The target is a cytochrome b5 heme-binding domain-containing protein from Bacillota.

Target sequence: MEEITVEKTFTLKELAHYNGQDGAPAYIAVDGVVYDVSQRSAWKNGQHHGYKAGNDFSEQIKRAPHEKSVLPRLPKVGKLIN

Starting antibody Fv, numbered sequentially along each chain: VH: QVQLQESGPGLVKPSETLSLTCTVSGFSISDDNWHWVRQAPGKGLEWLGVIFYSGKTKYNTPFTSRLTISVDTSKNQFSLKLSSVTAADTAVYYCARSYLLAFDHWGQGTLVTVSS VL: EIVLTQSPDFQSVTPKEKVTITCRASQSSILLLHWYQQKPDQSPKLLIKHVNELASGIPSRFSGSGSGTDFTLTINSLEAEDAATYYCQQELGGIYTFGQGTKLEIK

Predicted structure:
């Protein structure tokens, strides 16, 4: 028996607010899924190798297999919509 | 253990400046975001403003012309100055820390009365 | 400015009842909502952060839910110690706002 849950949704504009700056959580989107990276040391202050949280990283993650392998362990916050 | 303690005069005359200090212990003030919130007697909570770890400030719209929040890192303190006070500024004043947008630590509050 | 409107303003409840308090935002752009408990003559205490995350040390009888403009705090089996005023809070663009509060009394 599955419980129906309501997922949060984000537009790109809304996602951009969660960039790890000014105390905001750091979120990233990959393939329509929004993840919380706030607790990752690699994303200190919402930045990782010049990438900024608050963005869709679907294309960039294709060249970062280590980062892609971490996604299943990150908290899922919701979905990216348009 | 993070602790916040408000201090300052409990009585302020109309038209003068209300000045409060929050002393933070158990944590470095330069690592977090620090707020002032007040509560008039019998009323709800009213957010006044924040100073972010970057030094940037944001103030609630009604207070932008009267409110200053500042930090003294050598004393691990942040402060509030509210100019041109009236009886409407009588309230319990709280300092608070935010983490990931929620207020997770609060001072015990200090009553400030604006009266002649 | 985002306005948070709580309902009800006041509720008299008996122990063991399920209590529901709502918070409605004036705009659907609010994604993260937080709840606080304030007992008489005390500072507010964080209960729920980010819609549905229990704060440290908070009993599991408290829960939060909601999305869009409508958010709910639930106390599943009310205890006498839960008599307090409850506030919702949000942030958008660096500006923080609280709901007007909901007072719960035990009867």
């Amino acid at each position: 028996m599955e419980e129906i849950t309501v997922e949060k949704t984000f537009t790109l504009k809304e996602l951009a607010h969660y960039n790890g700056q000014d105390g905001a959580p750091a979120y990233i989107a990959v393939d329509g899924v929004v993840y919380d990276v706030s607790q990752r040391s690699a994303w200190k202050n919402g930045q990782h190798h010049g990438y900024k949280a608050g963005n869709d990283f679907s294309e960039q993650i294709k060249r970062a297999p280590h980062e892609k392998s971490v996604l299943p362990r990150l908290p899922k916050v919701g979905k990216l919509i348009n | 253990q993070v602790q916040l303690q408000e201090s300052g005069p409990g009585l302020v005359k109309p038209s003068e400046t209300l000045s409060l200090t929050c002393t933070v212990s158990g944590f470095s003030i330069s690592d977090d975001n620090w707020h002032w919130v007040r509560q008039a007697p019998g009323k709800g909570l009213e957010w006044l403003g924040v100073i972010f770890y970057s030094g940037k400030t944001k103030y609630n719209t009604p207070f932008t012309s009267r409110l200053t929040i500042s930090v003294d890192t050598s004393k691990n303190q942040f402060s509030l100055k509210l100019s041109s006070v009236t009886a409407a500024d009588t309230a319990v004043y709280y300092c608070a820390r935010s983490y990931l947008l929620a207020f997770d630590h609060w001072g015990q509050g200090t009553l400030v009365t604006v009266s002649s | 400015e985002i306005v948070l409107t709580q309902s009800p303003d006041f509720q008299s409840v008996t122990p063991k009842e399920k209590v529901t308090i709502t918070c409605r935002a004036s705009q659907s752009s609010i994604l993260l909502l937080h709840w606080y408990q304030q007992k008489p003559d005390q500072s507010p205490k964080l209960l729920i952060k980010h819609v549905n995350e229990l704060a440290s040390g908070i009993p599991s009888r408290f829960s939060g839910s909601g999305s869009g403009t409508d958010f709910t705090l639930t106390i599943n089996s009310l205890e006498a110690e839960d008599a307090a005023t409850y506030y919702c809070q949000q942030e958008l663009g660096g500006i923080y706002t609280f709901g007007q509060g909901t007072k719960l009394e035990i009867k």

Every structure and verdict on binding here is a prediction, untested by experiment.

## Design 1: Heavy-chain Y53S

We begin in CDR-H2 with heavy-chain Y53S, replacing a tyrosine that only grazes the target's G20–G23 loop and N45. The design ranks higher and becomes our reference, the one to build on and compare against. Serine makes no lasting contact, so perhaps the ring was crowding the loop for little return.

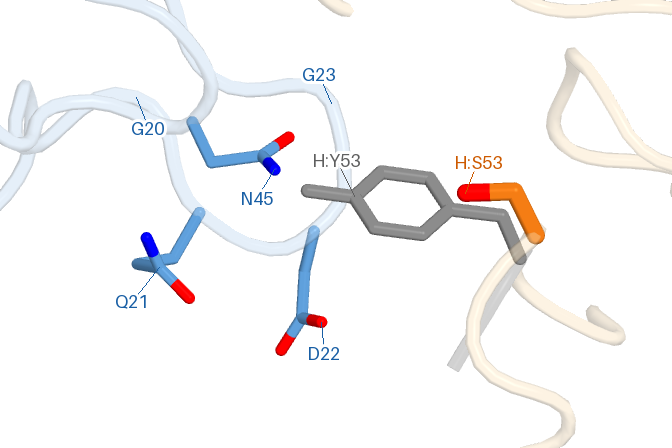
Heavy-chain Y53S, with the old side chain gray, the new one orange, and target G20–G23 and N45 blue. In every panel, a dashed line is a polar contact in that particular model; the text follows the consensus of the predictions, so the two can differ.

## Design 2: Heavy-chain F52Y/S54R

Now take the neighbors, with heavy-chain F52Y/S54R. F52 rests against target D22, which S54 just brushes. The calculation strongly disfavors the pair. Arginine near an aspartate sounds attractive, but no reliable pose emerges, and we cannot say which swap is responsible.

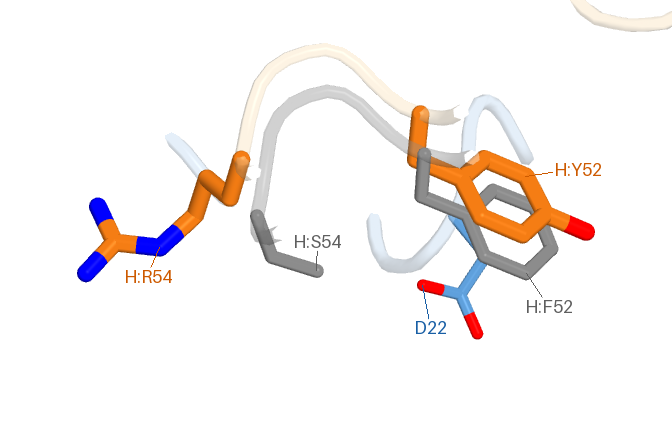
Heavy-chain F52Y/S54R beside target D22.

## Design 3: Heavy-chain F52H, light-chain L32W

Heavy-chain F52H changes that same ring on target D22, while light-chain L32W replaces a CDR-L1 leucine lying against target Y18 and P25. This design is predicted to bind far worse, and its placement is uncertain. Either histidine's polarity or tryptophan's bulk could be the trouble.

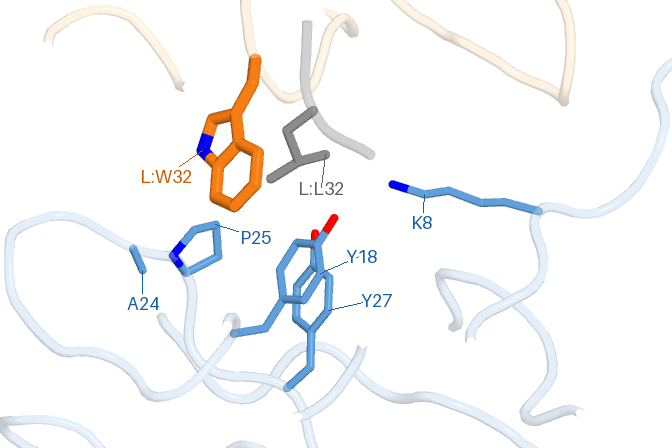
Light-chain L32W among target K8, Y18, A24, P25 and Y27.

## Design 4: Heavy-chain L101G

What if we remove a side chain altogether? Heavy-chain L101G takes away a CDR-H3 leucine that sits on target A24 and P25. The result ranks far lower, with no dependable pose. In this background, lost packing or a looser loop may be too costly.

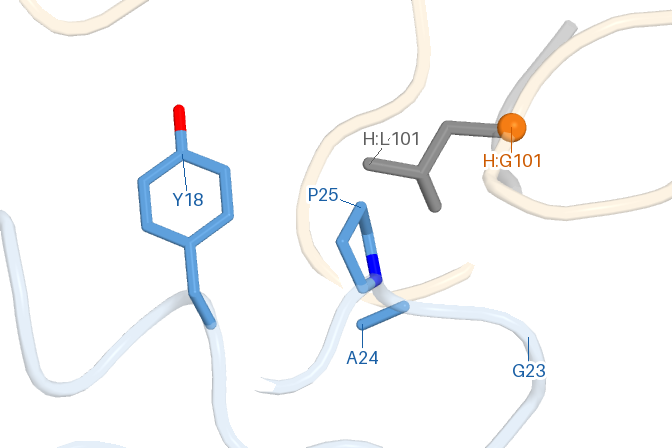
Heavy-chain L101G near target Y18 and G23–P25.

## Design 5: Light-chain S29V/L92M

Next is light-chain S29V/L92M. S29, in CDR-L1, skims target E14, and L92, in CDR-L3, leans on target H17; both target residues are helical. The pair is predicted to bind far better, and we carry both swaps into the reference.

Valine has no steady partner, and methionine stays on H17. The new packing appears elsewhere: heavy-chain L101 on target G23, and light-chain I30 and L31 on target H17 and K8, respectively. Flexible methionine may let the interface settle, though we cannot separate its effect from valine's.

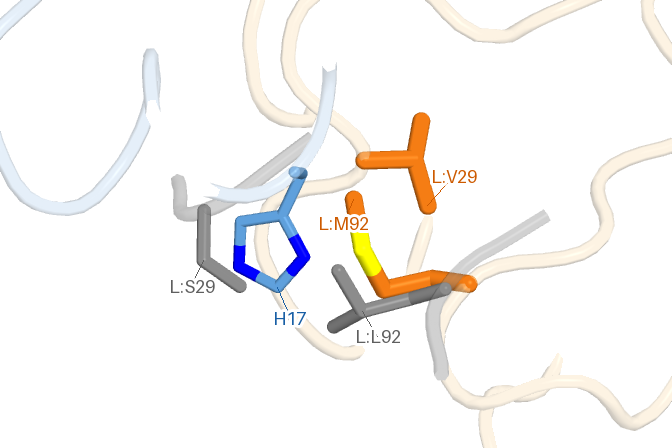
Light-chain S29V/L92M with target H17.

## Design 6: Heavy-chain L100Q

Back in CDR-H3, heavy-chain L100Q puts an amide where leucine meets target P25. It underperforms in silico. Glutamine still reaches P25, but light-chain L32 loses its hold there. The proline's nonpolar ring probably prefers to have both leucines around it.

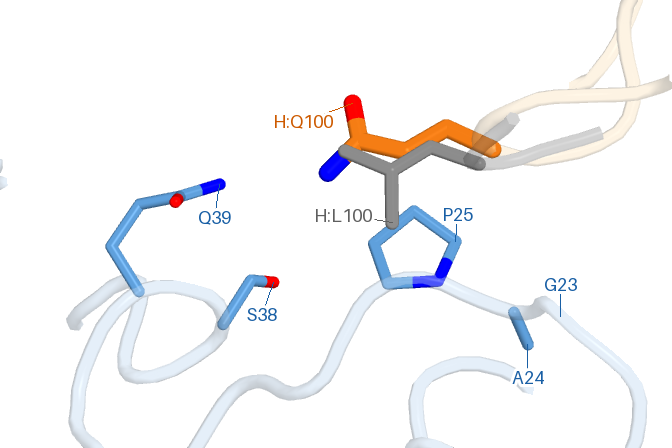
Heavy-chain L100Q beside target G23–P25, S38 and Q39.

## Design 7: Heavy-chain N33D, light-chain I30K

Here we add charges, with heavy-chain N33D and light-chain I30K. N33, in CDR-H1, hardly reaches target D22 and G23, whereas I30, in CDR-L1, nestles among target F10, E14, H17 and Y18. The design is far inferior by the score, and we get no trustworthy pose. Aspartate might repel D22, or lysine's charge might sit poorly among the aromatic rings.

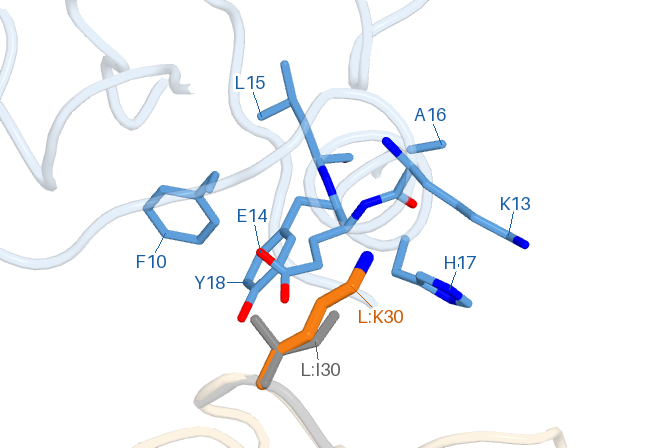
Light-chain I30K, laid onto the reference pose, near target F10, E14, H17 and Y18.

## Design 8: Heavy-chain L100S, light-chain N52Y

Heavy-chain L100S shortens the leucine on target P25, and light-chain N52Y enlarges a CDR-L2 residue in glancing contact with target K8. Together they rank far below the reference. The complex is too uncertain to read; lost nonpolar cover on P25 is plausible, but the tyrosine could also contribute.

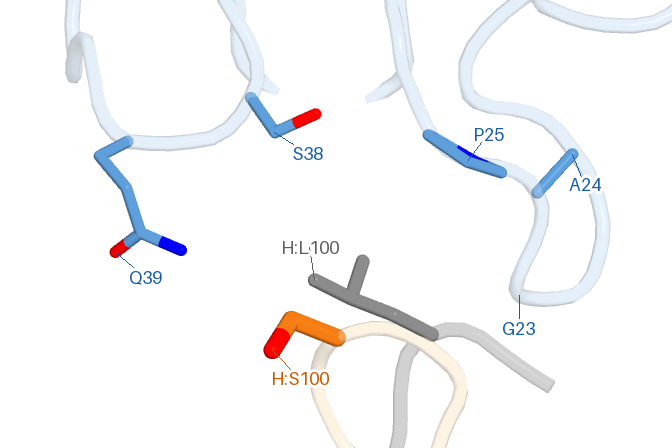
Heavy-chain L100S with target G23–P25, S38 and Q39.

## Design 9: Heavy-chain L100A

Now consider heavy-chain L100A alone, again replacing the leucine on target P25. It is predicted to bind much worse. Alanine only skims G23 and P25, light-chain L32 slips off P25, and light-chain I30 leaves target F10. A new salt bridge from light-chain E53 to target K8 does not compensate. Since glutamine costs less, both reach and nonpolar character seem to matter.

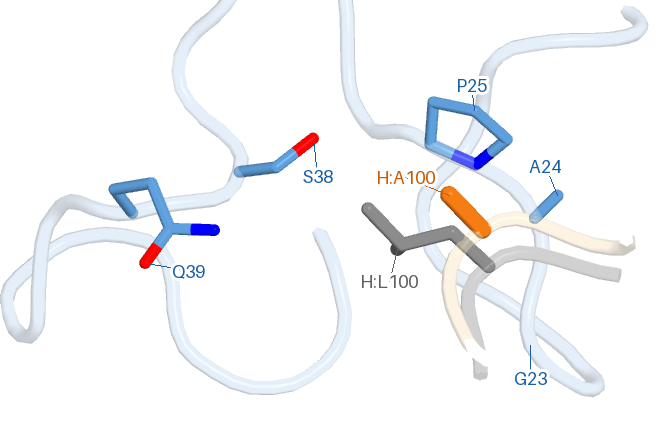
Heavy-chain L100A near target G23–P25, S38 and Q39.

## Design 10: Heavy-chain L101G, light-chain E91S

Heavy-chain L101G returns, this time with light-chain E91S in CDR-L3. The leucine now covers target G23, A24 and P25, while the glutamate has no stable target contact. The calculation favors this design, so both swaps enter the reference.

Glycine merely brushes G23, and heavy-chain Y99 loses its hydrogen bond to target Q39. But in CDR-H2, heavy-chain K56 gains packing against target D22, and heavy-chain K58 forms a salt bridge to it. Removing bulk and a negative charge may let that acidic loop sit closer. Why the contrast with design 4? It could be E91S, the swaps from design 5, or both.

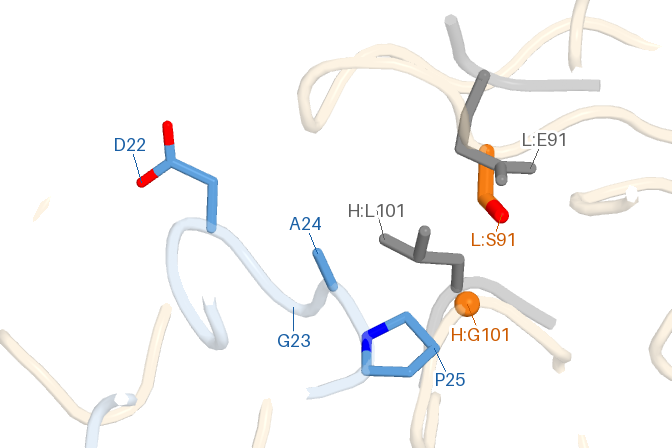
Heavy-chain L101G and light-chain E91S with target D22–P25.

## Design 11: Heavy-chain F52Y, light-chain I30L

Heavy-chain F52Y adds a hydroxyl to the ring on target D22, and light-chain I30L moves a branch in the side chain touching target F10, E14, H17 and Y18. The combination ranks lower. Tyrosine keeps its packing and adds a hydrogen bond to the D22 backbone, but leucine loses F10. That loss may outweigh the bond, although neither swap is tested alone.

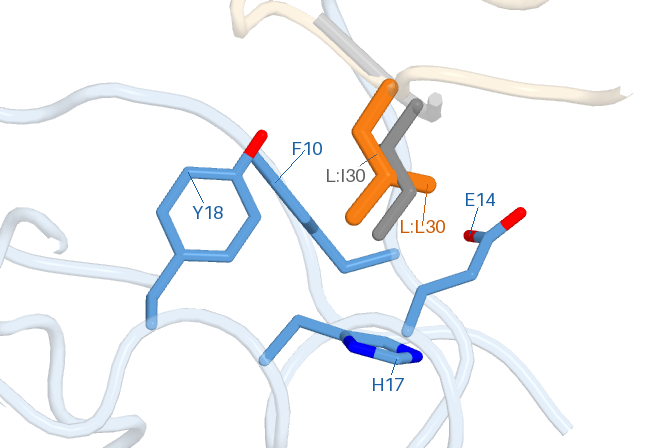
Light-chain I30L among target F10, E14, H17 and Y18.

## Design 12: Light-chain I30Y

Light-chain I30Y puts a ring where isoleucine meets target F10, E14, H17 and Y18. In silico, it underperforms by a wide margin. Tyrosine lies against E14 and H17 and hydrogen-bonds to H17, yet gives up F10 and Y18. It apparently cannot fit where the compact isoleucine does.

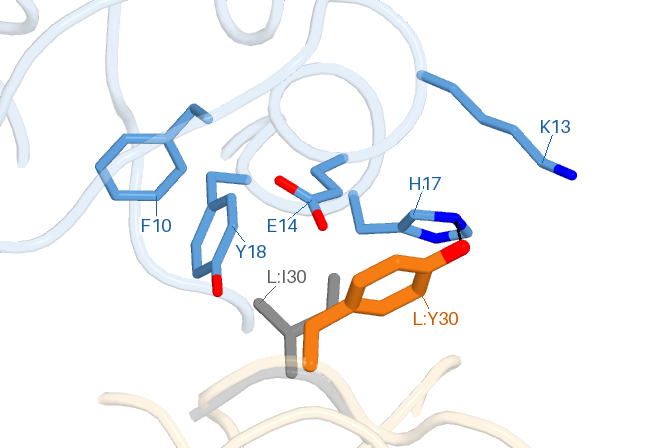
Light-chain I30Y beside target F10, K13, E14, H17 and Y18.

## Design 13: Light-chain M92G

With light-chain M92G, we remove the methionine resting on target H17. Predicted binding is far worse. Glycine scarcely reaches the histidine, suggesting that this ring needs a substantial side chain against it; a more mobile CDR-L3 may add to the cost.

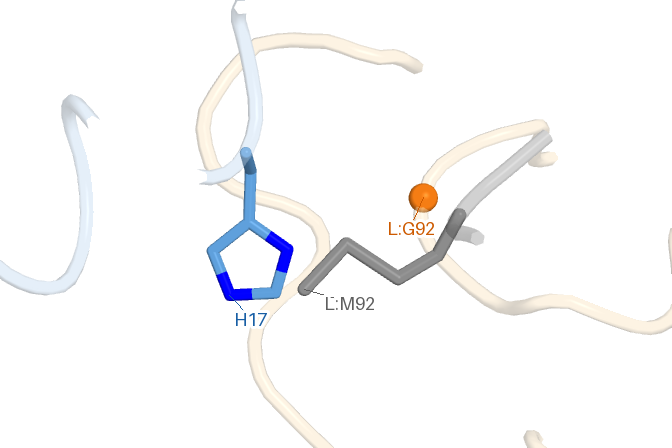
Light-chain M92G next to target H17.

## Design 14: Light-chain L32W

Light-chain L32W now comes by itself, replacing the leucine against target Y18 and P25. It is heavily disfavored by the calculation. As in design 3, there is no convincing pose, so we can only infer that tryptophan is too large for this space.

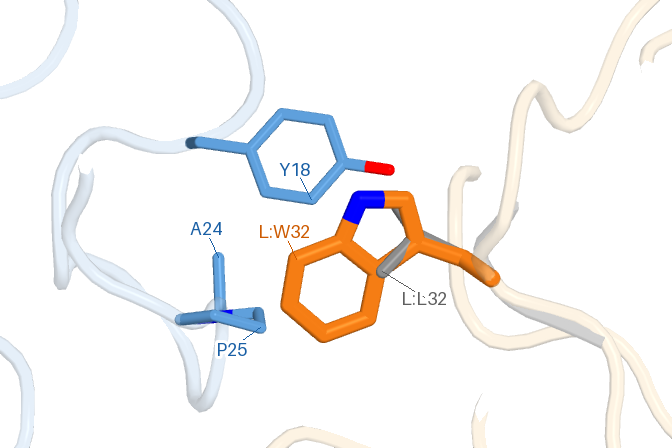
Light-chain L32W, laid onto the reference pose, with target Y18, A24 and P25.

## Design 15: Light-chain I30F

Light-chain I30F offers a wholly nonpolar ring in place of the isoleucine on target F10, E14, H17 and Y18. It ranks much lower. Phenylalanine retains E14, H17 and Y18 but, like leucine and tyrosine, misses F10. Shape seems to count here beyond simple hydrophobicity.

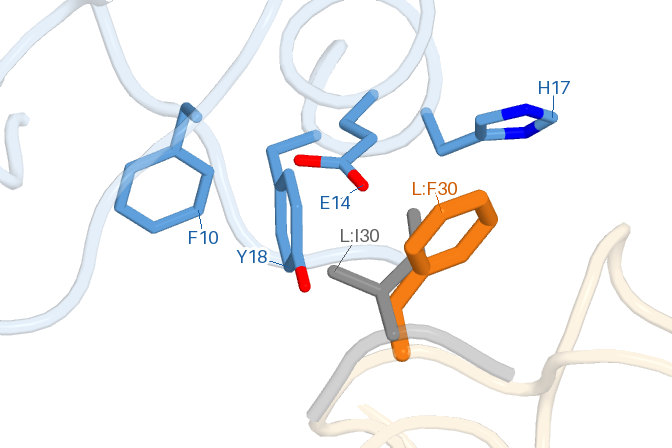
Light-chain I30F among target F10, E14, H17 and Y18.

## What the predictions favor

Our best overall is design 10, which is predicted to bind far better than the start. It carries heavy-chain Y53S/L101G and light-chain S29V/E91S/L92M.

Final sequence: VH: QVQLQESGPGLVKPSETLSLTCTVSGFSISDDNWHWVRQAPGKGLEWLGVIFSSGKTKYNTPFTSRLTISVDTSKNQFSLKLSSVTAADTAVYYCARSYLGAFDHWGQGTLVTVSS VL: EIVLTQSPDFQSVTPKEKVTITCRASQSVILLLHWYQQKPDQSPKLLIKHVNELASGIPSRFSGSGSGTDFTLTINSLEAEDAATYYCQQSMGGIYTFGQGTKLEIK

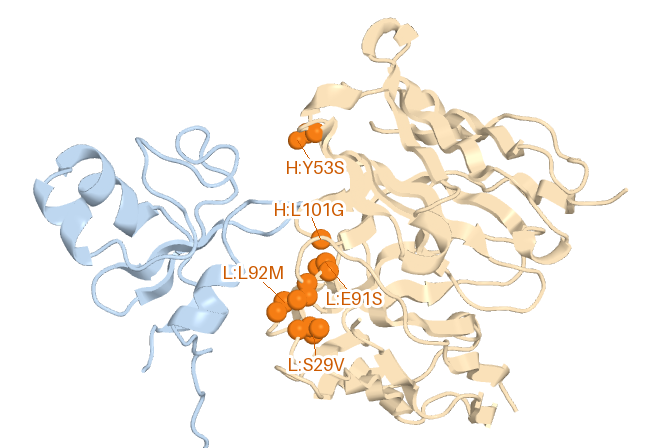
The whole final complex, with the target pale blue, the binder pale orange, and side chains that differ from the start as orange spheres.

So what does this target want? Around its F10, H17 and Y18, the predictions favor nonpolar, nonaromatic partners: isoleucine at light-chain 30, leucine at light-chain 32, and a long side chain such as methionine at light-chain 92. Light-chain L31 adds packing on target K8 and F10 and a backbone hydrogen bond to Y18, while light-chain N52 hydrogen-bonds to K8. Target P25 is best served by a full-sized leucine at heavy-chain 100. Acidic target D22 takes the ring of heavy-chain F52 and the positive charges of heavy-chain K56 and K58.

The predictions favor a small serine at heavy-chain 53, but glycine at heavy-chain 101 only alongside the light-chain swaps. They argue against aromatic rings at light-chain 30, tryptophan at light-chain 32, glycine at light-chain 92, and short or polar residues at heavy-chain 100. And around target F10, a new hydrogen bond or salt bridge elsewhere does not appear to repay lost packing.